The target is a PadR family transcriptional regulator from Thalassobaculum.

Target sequence: MSIQEILHEEWRIAILTSLKALPGSVGYEGLLQKLVASYHHYYLTRDEMQSELRWLRDAGLVRLHDNVTPSRITYTATLSDKGLAVAEGRLRAAGVRLPGE

Starting nanobody, numbered sequentially along the chain: QVQLVESGGGLVQAGGSLRLSCAASGFTVSSYFMWWYRQAPGKEREWVAAIEPGDGDTWYADSVKGRFTISRDNAKNTVYLQMNSLKPEDTAVYYCNVIILPGRHILEGYWGQGTQVTVSA

Modelled complex:
């Protein structure tokens, strides 16, 4: 497993557990960037965060709401039932680390 | 053990001011995001203000910008919400919240009991 693959797995579990901790399991991408940086010291760019959120959506772990502005699209993510199971370590998903590992 | 205790709520006339306190124990308030939320009867809990760990950058919901100020006193391990120019629509139970990291990847949220703010016309 490459260093890049390891980092993606770490980023994904950090995003999922951050969402789990937020009220309603809902989080704006900018807030998720700040939480992951402050608590886990993973400093994702905006593009990197958006790419991971799309990956998590495609894996069925989050739902995304597109916030469309004249200049760009941003995301608000909601944790799915499957995403909650992964965040709690009750389900293993390929490409995501177990919480605590 | 993590504990949050809000105080300072009460009845105030529109245009008045209140200062809410959130006394924390079991963790250091400057180490984590600290949040104020509020909930009016029949409404969903809504975010009001946040203060970042470390440097203490502050963030506010649009509905309270310019009227409310979140701050903290690290020596007292306490977070405050100064509420000025209060309006009847600010009437709600106000909650303090913290998200802590007790283990690798594990985030846990804690809430206080809430303090009632009632703003009369």
């Amino acid at each position: 497993m490459s260093i890049q693959e390891i980092l993606h797995e770490e980023w994904r579990i950090a995003i999922l557990t951050s969402l789990k901790a937020l009220p309603g399991s809902v989080g704006y991408e900018g807030l998720l960037q700040k939480l992951v940086a402050s608590y886990h010291h993973y400093y994702l760019t905006r593009d990197e965060m958006q790419s991971e959120l799309r990956w998590l959506r495609d894996a069925g772990l989050v739902r995304l709401h597109d916030n469309v502005t004249p200049s760009r699209i941003t995301y608000t993510a909601t944790l799915s039932d499957k995403g909650l199971a992964v965040a709690e370590g009750r389900l293993r998903a390929a490409g995501v680390r177990l919480p605590g590992e | 053990q993590v504990q949050l205790v809000e105080s300072g709520g009460g009845l105030v006339q529109a245009g008045g001011s209140l200062r809410l306190s959130c006394a924390a124990s079991g963790f250091t308030v400057s180490s984590y995001f600290m949040w104020w939320y509020r909930q009016a009867p029949g409404k969903e809990r809504e975010w009001v203000a946040a203060i970042e760990p470390g440097d203490g950058d502050t963030w506010y919901a649009d509905s309270v910008k310019g009227r409310f100020t979140i701050s903290r006193d690290n020596a007292k391990n306490t977070v405050y919400l100064q509420m000025n120019s209060l309006k009847p629509e600010d009437t709600a139970v106000y909650y303090c919240n913290v998200i802590i990291l007790p283990g690798r990847h594990i985030l846990e949220g804690y809430w206080g009991q809430g303090t009632q703010v009632t703003v009369s016309a």

All structures and effects on binding here were computed from models of the complex, and none was measured.

## Candidate 1: Phe33→Trp

So here was the deal with Phe33→Trp: it was predicted to bind better than the starting design. In CDR1, Phe33 had rested against target Lys34, Leu35 and Tyr39, with a backbone hydrogen bond to Tyr39. Tryptophan kept all of this, reached target Leu31 and hydrogen-bonded to Ser38. The indole's larger face and NH donor probably suited this partly greasy, partly polar stretch of helix. Trp33 was carried forward.

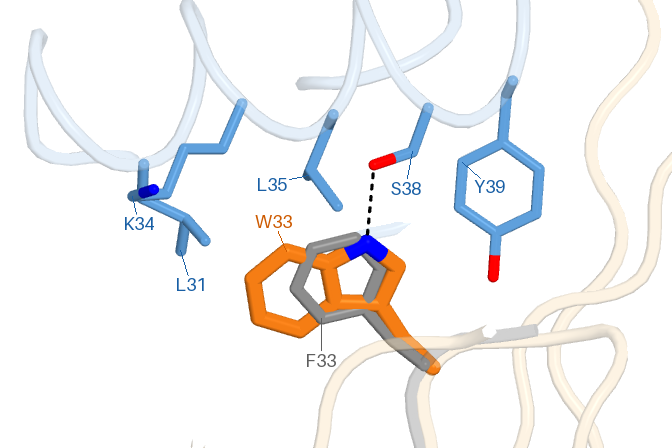
Phe33→Trp, with the old side chain gray, the new one orange, and target Leu31, Lys34, Leu35, Ser38 and Tyr39 blue. Dashes in these pictures mark polar contacts in a single prediction; some don't hold up in repeat predictions, and the text doesn't count them.

## Candidate 2: Leu107→Gly

Against the best design so far, Leu107→Gly lost heavily on predicted affinity. Leu107 in CDR3 had nestled among target Ser18, Ala21, Tyr39 and His40, bridging two helical segments. With glycine, the nanobody could not be placed reliably. Removing the side chain presumably emptied that site and loosened the loop.

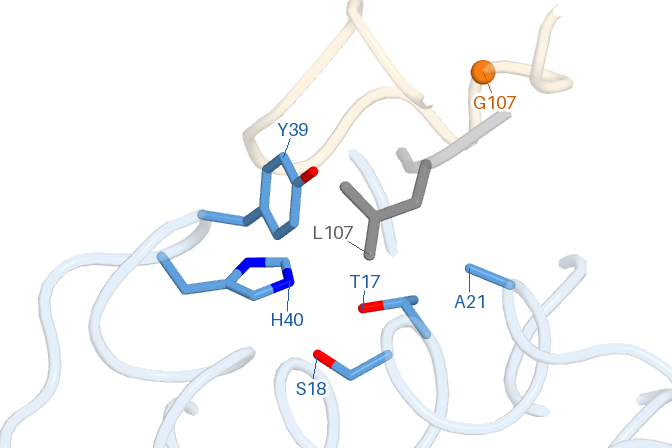
Leu107→Gly beside target Thr17, Ser18, Ala21, Tyr39 and His40.

## Candidate 3: Ile106→Leu + Leu107→Glu

With Ile106→Leu + Leu107→Glu, computed target engagement fell far below the best design so far. In CDR3, Ile106 had only grazed target Pro99 and Gly100, whereas Leu107 was well packed. No trustworthy complex emerged. A carboxylate in the leucine's niche seemed the likelier problem, although neither substitution was tested alone.

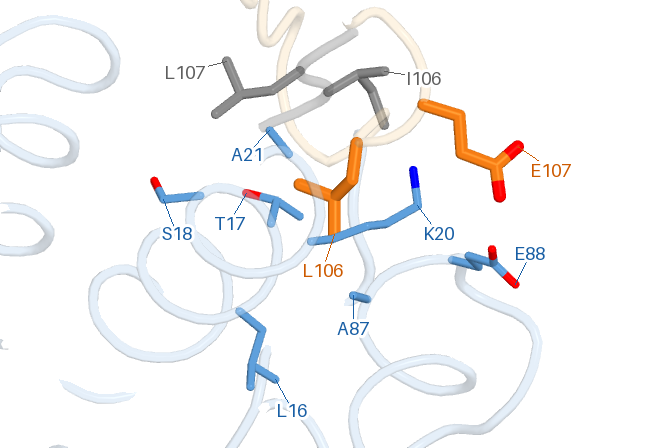
Ile106→Leu + Leu107→Glu laid onto the earlier design's pose, near target Thr17, Ser18, Lys20 and Ala21.

## Candidate 4: Glu52→Asp + Leu107→Thr

The story with Glu52→Asp + Leu107→Thr was much weaker predicted binding. Glu52 in CDR2 had formed a salt bridge with target Lys34. Aspartate keeps the charge with less reach, while threonine offers less hydrocarbon than leucine to target Ala21 and Tyr39. Either could have hurt, but the binding geometry was too uncertain to tell.

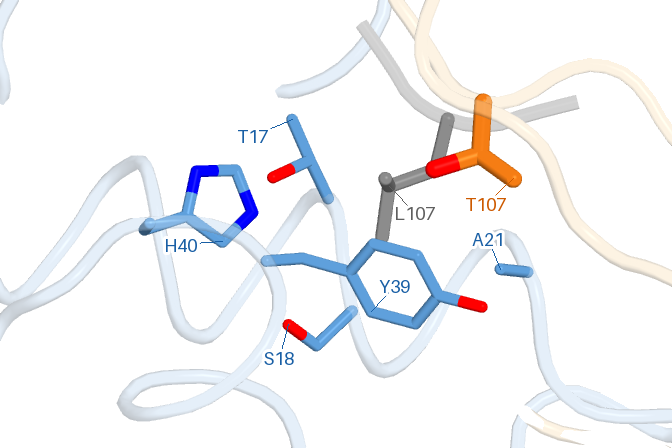
Leu107→Thr with target Ser18, Ala21, Tyr39 and His40.

## Candidate 5: Tyr32→Phe + Leu101→Tyr

Against the best design so far, Tyr32→Phe + Leu101→Tyr lost by a wide margin on modelled affinity. Both positions, in CDR1 and CDR3 respectively, leaned on target Tyr39 before and after, and the new Tyr101 also reached target His40. These contacts did not explain the drop.

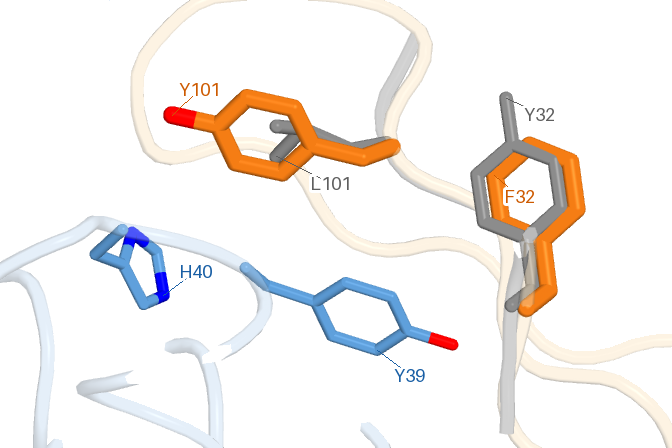
Tyr32→Phe + Leu101→Tyr beside target Tyr39 and His40.

## Candidate 6: Trp59→Gln + Gly109→Ser

The computed effect of Trp59→Gln + Gly109→Ser was improved target engagement. Trp59 in CDR2 had lain against target Lys34, which glutamine only brushed. In CDR3, Gly109 had made no lasting contact, and serine just reached target Ala21. Such light contacts did not account for the gain, though serine may have steadied the loop. Both substitutions were kept, their separate contributions unknown.

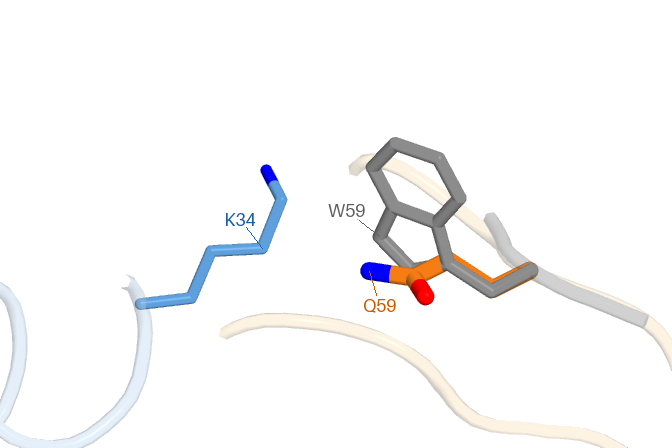
Trp59→Gln next to target Lys34.

## Candidate 7: Glu52→Tyr

Here was the deal with Glu52→Tyr: it was expected to bind worse than the best design so far. The CDR2 salt bridge to target Lys34 gave way to a glancing touch. Binder Trp33 gained packing against target Ser38, but that apparently could not replace a complementary charge beside the lysine.

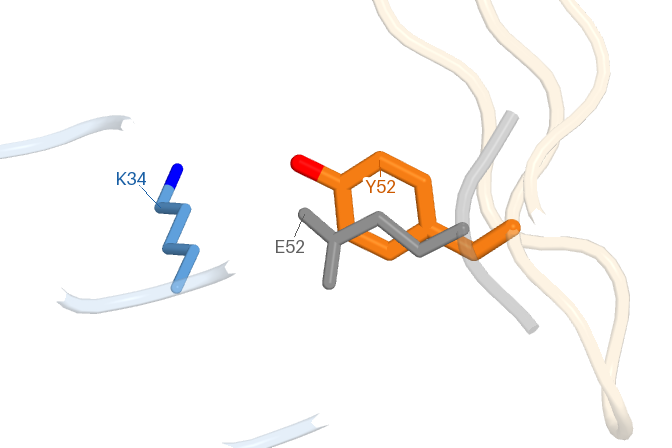
Glu52→Tyr next to target Lys34.

## Candidate 8: Leu101→Lys + Gly103→Arg

Against the best design so far, Leu101→Lys + Gly103→Arg won on predicted affinity. In CDR3, Lys101 preserved the leucine's packing against target Tyr39 and added a hydrogen bond to that residue's backbone, as a long hydrocarbon stem with an amine tip can. Binder position 103 had no stable target contact before or after. The new bond was a plausible cause, but no variant isolated it. Both substitutions went forward.

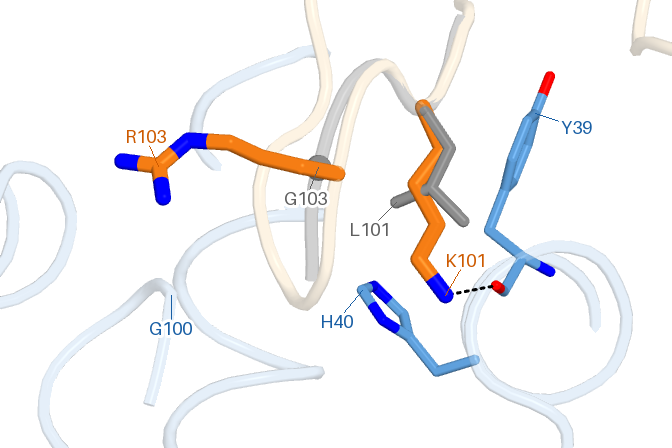
Leu101→Lys + Gly103→Arg with target Tyr39, His40 and Gly100.

## Candidate 9: Glu52→Leu + Ser109→Asn

Modelled target engagement was reduced by Glu52→Leu + Ser109→Asn. Asn109 in CDR3 gained a hydrogen bond to the backbone of target Ala21, and binder Trp33 settled against target Ser38, but Leu52 in CDR2 let go of target Lys34. As with tyrosine at that position, losing the salt bridge probably outweighed the additions.

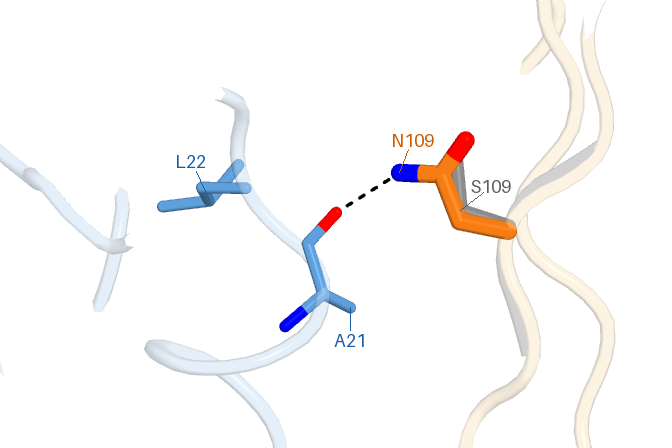
Ser109→Asn beside target Ala21 and Leu22.

## Candidate 10: Leu107→Pro

As for Leu107→Pro, it was predicted to bind far worse. Proline touched target Thr17 and His40 but gave up Ser18, Ala21 and Tyr39. Although its CDR3 neighbours found some new packing, binder Lys101 lost its hydrogen bond to target Tyr39, and binder Arg104 lost its salt bridge to target Glu10 and backbone bond to Gly100. Proline's constrained backbone likely reshaped the loop.

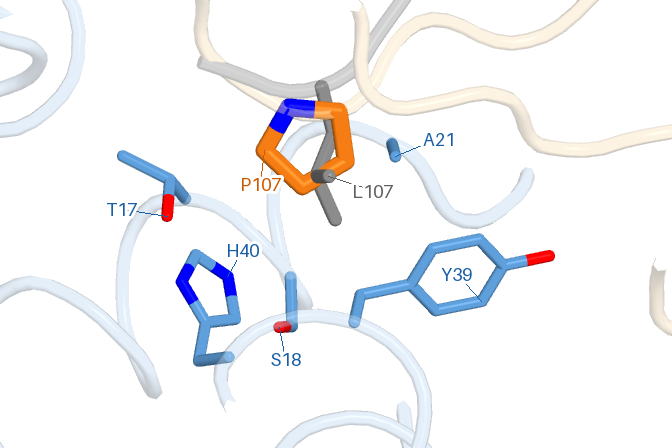
Leu107→Pro among target Thr17, Ser18, Ala21, Tyr39 and His40.

## Candidate 11: Ile99→Val + Arg104→Ser

Against the best design so far, Ile99→Val + Arg104→Ser lost badly on computed affinity. In CDR3, Arg104 had paired with target Glu10 and held the target's tail at Gly100 and Glu101. Serine retained only the backbone bond to Gly100. Val99 still met target Ala21 and Tyr39 but lacked isoleucine's backbone bond to Tyr39. Binder Tyr32, Trp33 and Leu107 also shed contacts, suggesting that the pair loosened the wider interface.

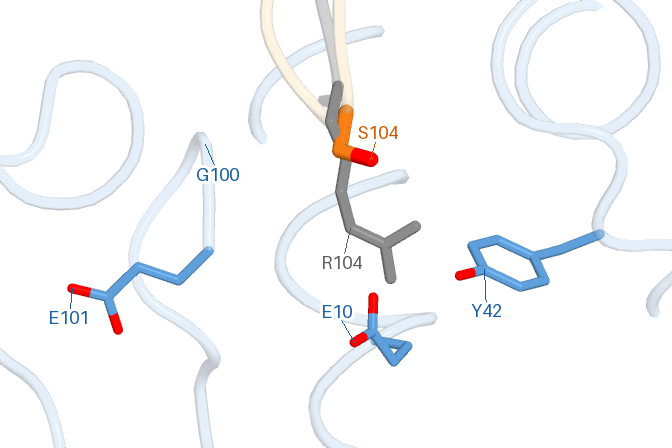
Arg104→Ser with target Glu10, Tyr42, Gly100 and Glu101.

## Candidate 12: Trp33→Asp

The effect of Trp33→Asp was a steep fall in predicted target engagement. Aspartate formed a salt bridge with target Lys34 but surrendered all the indole's packing and the hydrogen bonds to target Ser38 and Tyr39. Binder Ser109 engaged target Ala21 more closely. A charge pair was apparently poor compensation for uncovering the helix's hydrophobic face.

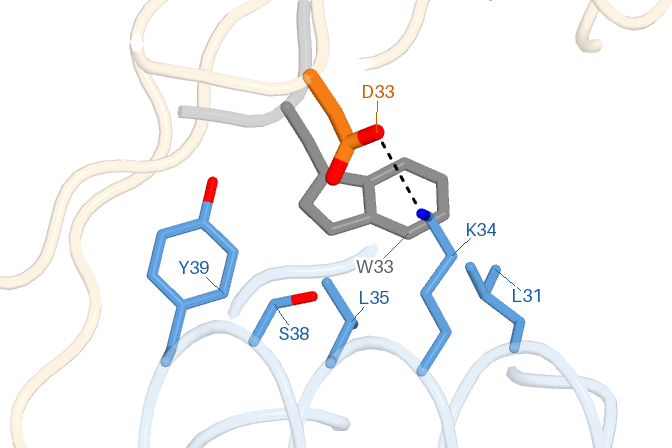
Trp33→Asp facing target Leu31, Lys34, Leu35, Ser38 and Tyr39.

## Candidate 13: Tyr32→Ala

So here was the deal with Tyr32→Ala: it was predicted to bind about as well as the best design so far. The CDR1 tyrosine had rested on target Tyr39, which alanine scarcely reached, so that ring contact seemed to contribute little. With no gain from the change, Tyr32 stayed.

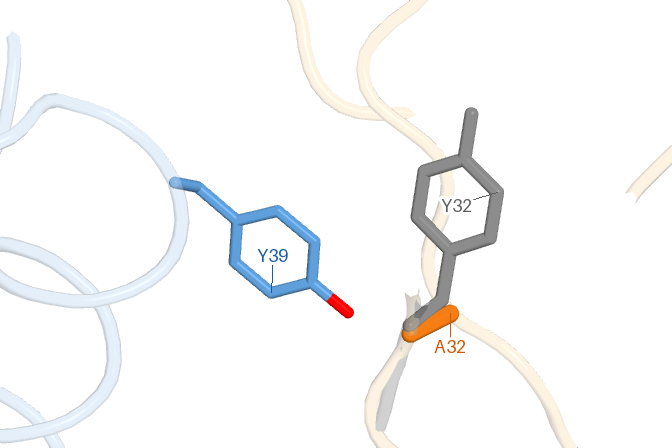
Tyr32→Ala beside target Tyr39.

## Candidate 14: Trp33→Ile + Leu107→Gln

Against the best design so far, Trp33→Ile + Leu107→Gln trailed far behind on modelled affinity. Ile33 in CDR1 touched target Leu35, Ser38 and Tyr39 but lost Leu31, Lys34 and the Ser38 hydrogen bond. Gln107 in CDR3 hydrogen-bonded to target His40 while abandoning Ala21 and Tyr39. Thinner hydrophobic coverage at either site could have been responsible, despite new packing by binder Trp47, Glu52 and Gln59.

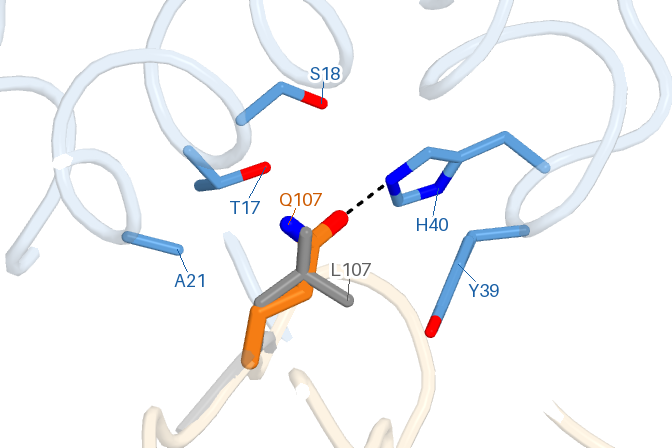
Leu107→Gln with target Ser18, Ala21, Tyr39 and His40.

## Candidate 15: Ile99→Met + Leu107→Ile

Computed target engagement dropped with Ile99→Met + Leu107→Ile. In CDR3, Ile107 retained the leucine's partners, while Met99 traded packing against target Tyr39 for Leu35, keeping the Ala21 contact and the backbone bond to Tyr39. Preserved hydrophobic bulk may explain why the loss was milder than in other candidates altering Leu107, but the cost could not be assigned to either substitution.

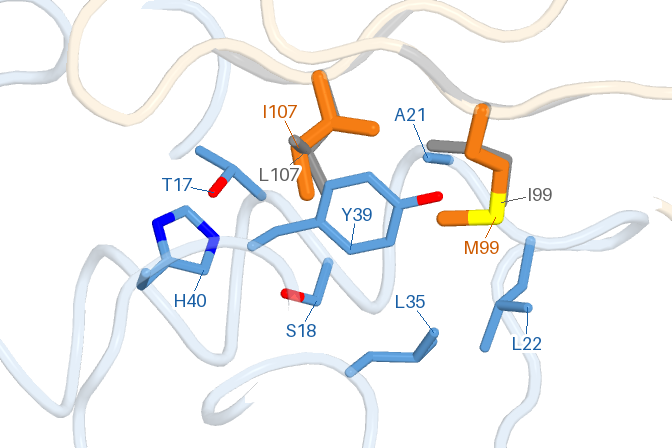
Ile99→Met + Leu107→Ile among target Ser18, Ala21, Leu35, Tyr39 and His40.

## Candidate 16: Trp35→Val

The upshot of Trp35→Val was much weaker predicted binding. Trp35 in CDR1 had covered target Leu31 and Leu35, whereas valine met Pro23 instead. Framework Trp111 lost its hold on that proline, and binder Trp47 and Gln59 picked up target Leu31. The nanobody seemed to have shifted in the absence of the bulky ring.

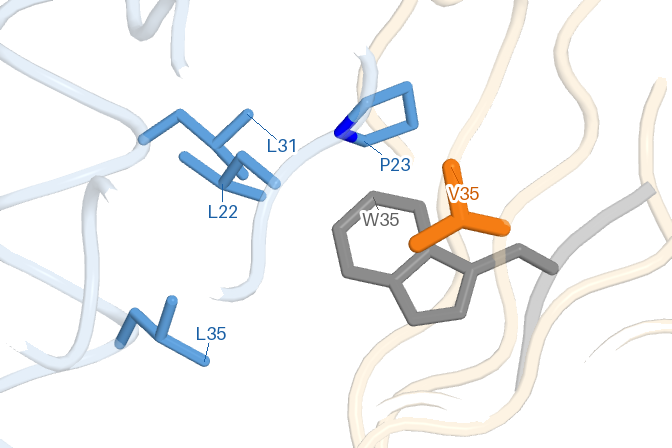
Trp35→Val near target Leu22, Pro23, Leu31 and Leu35.

## Candidate 17: Trp35→Val + His105→Tyr

Against the best design so far, Trp35→Val + His105→Tyr lost heavily on expected affinity. Binder Val35 made no persistent contact. In CDR3, His105 had hydrogen-bonded to target Glu10 and the Gly100 backbone. Tyrosine exchanged those bonds for one to target Tyr42 and added packing against Ala14, Tyr42 and Arg97, while binder Arg104 lost its backbone bond to target Gly100. Since Val35 alone had been very costly, the tyrosine's own effect remained unclear.

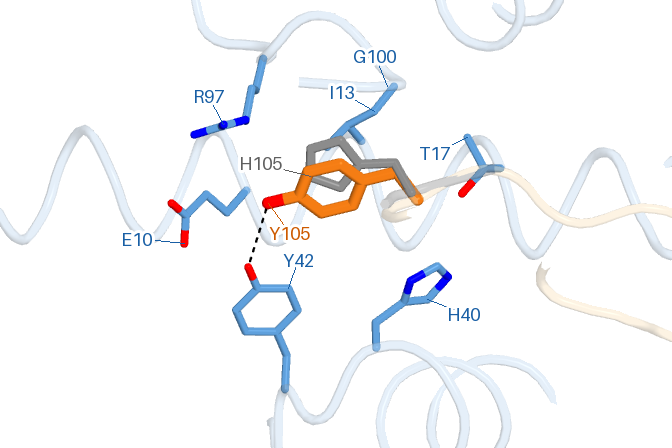
His105→Tyr with target Glu10, Ile13, Thr17, Tyr42, Arg97 and Gly100.

## Candidate 18: Ile99→Tyr + His105→Ser

With Ile99→Tyr + His105→Ser, predicted target engagement was sharply reduced. The pair of CDR3 changes left no dependable bound arrangement to inspect. Tyrosine may have crowded the isoleucine's place by target Ala21 and Tyr39, and serine was probably too short to reach target Glu10, Ile13 and Pro99 as histidine had.

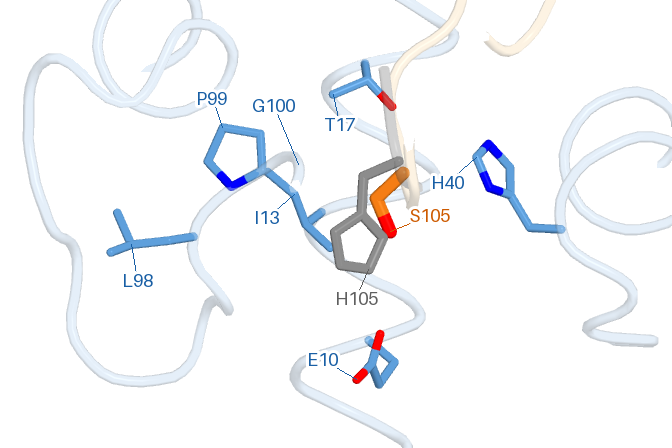
His105→Ser near target Glu10, Ile13, Thr17, Pro99 and Gly100.

## The resulting design

The best design overall was candidate 8, carrying Phe33→Trp + Trp59→Gln + Leu101→Lys + Gly103→Arg + Gly109→Ser. It was predicted to bind far better than the start, with a confidently modelled interface.

Final sequence: QVQLVESGGGLVQAGGSLRLSCAASGFTVSSYWMWWYRQAPGKEREWVAAIEPGDGDTQYADSVKGRFTISRDNAKNTVYLQMNSLKPEDTAVYYCNVIIKPRRHILESYWGQGTQVTVSA

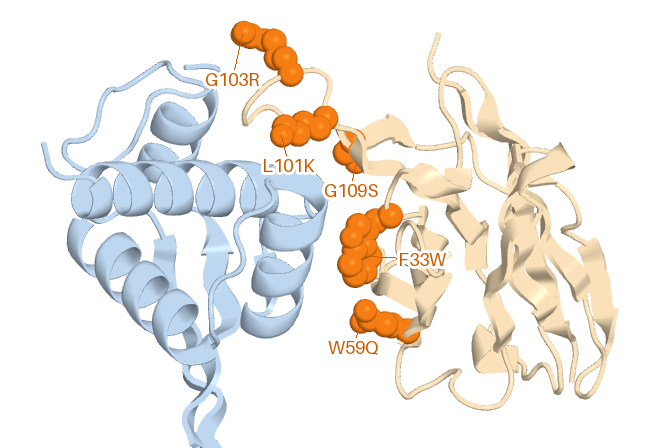
The final complex, with the target pale blue, the binder pale orange and side chains that differ from the start as orange spheres.

## What this target wants

The predictions favored broad hydrophobic coverage of the target's helices. That meant tryptophans at binder positions 33 and 35 over target Leu31 and Leu35, and the aliphatic binder residues Ile99 and Leu107 against target Ala21 and Tyr39. Framework Tyr37 and Trp111 flanked target Pro23 but were never varied.

Around that core, the models preferred matched polar partners: binder Glu52 for target Lys34, binder Arg104 and His105 for target Glu10 and the tail, and binder Lys101 for the backbone of target Tyr39. Support for those CDR3 residues, and for Ile99, came only from paired substitutions. The binder could spare the ring at position 32 and, with Ser109 present, the one at 59.

The predictions argued against shrinking either core tryptophan, removing the charge at binder position 52, or putting glycine, proline or a polar residue at 107. New contacts elsewhere did not make up for those losses.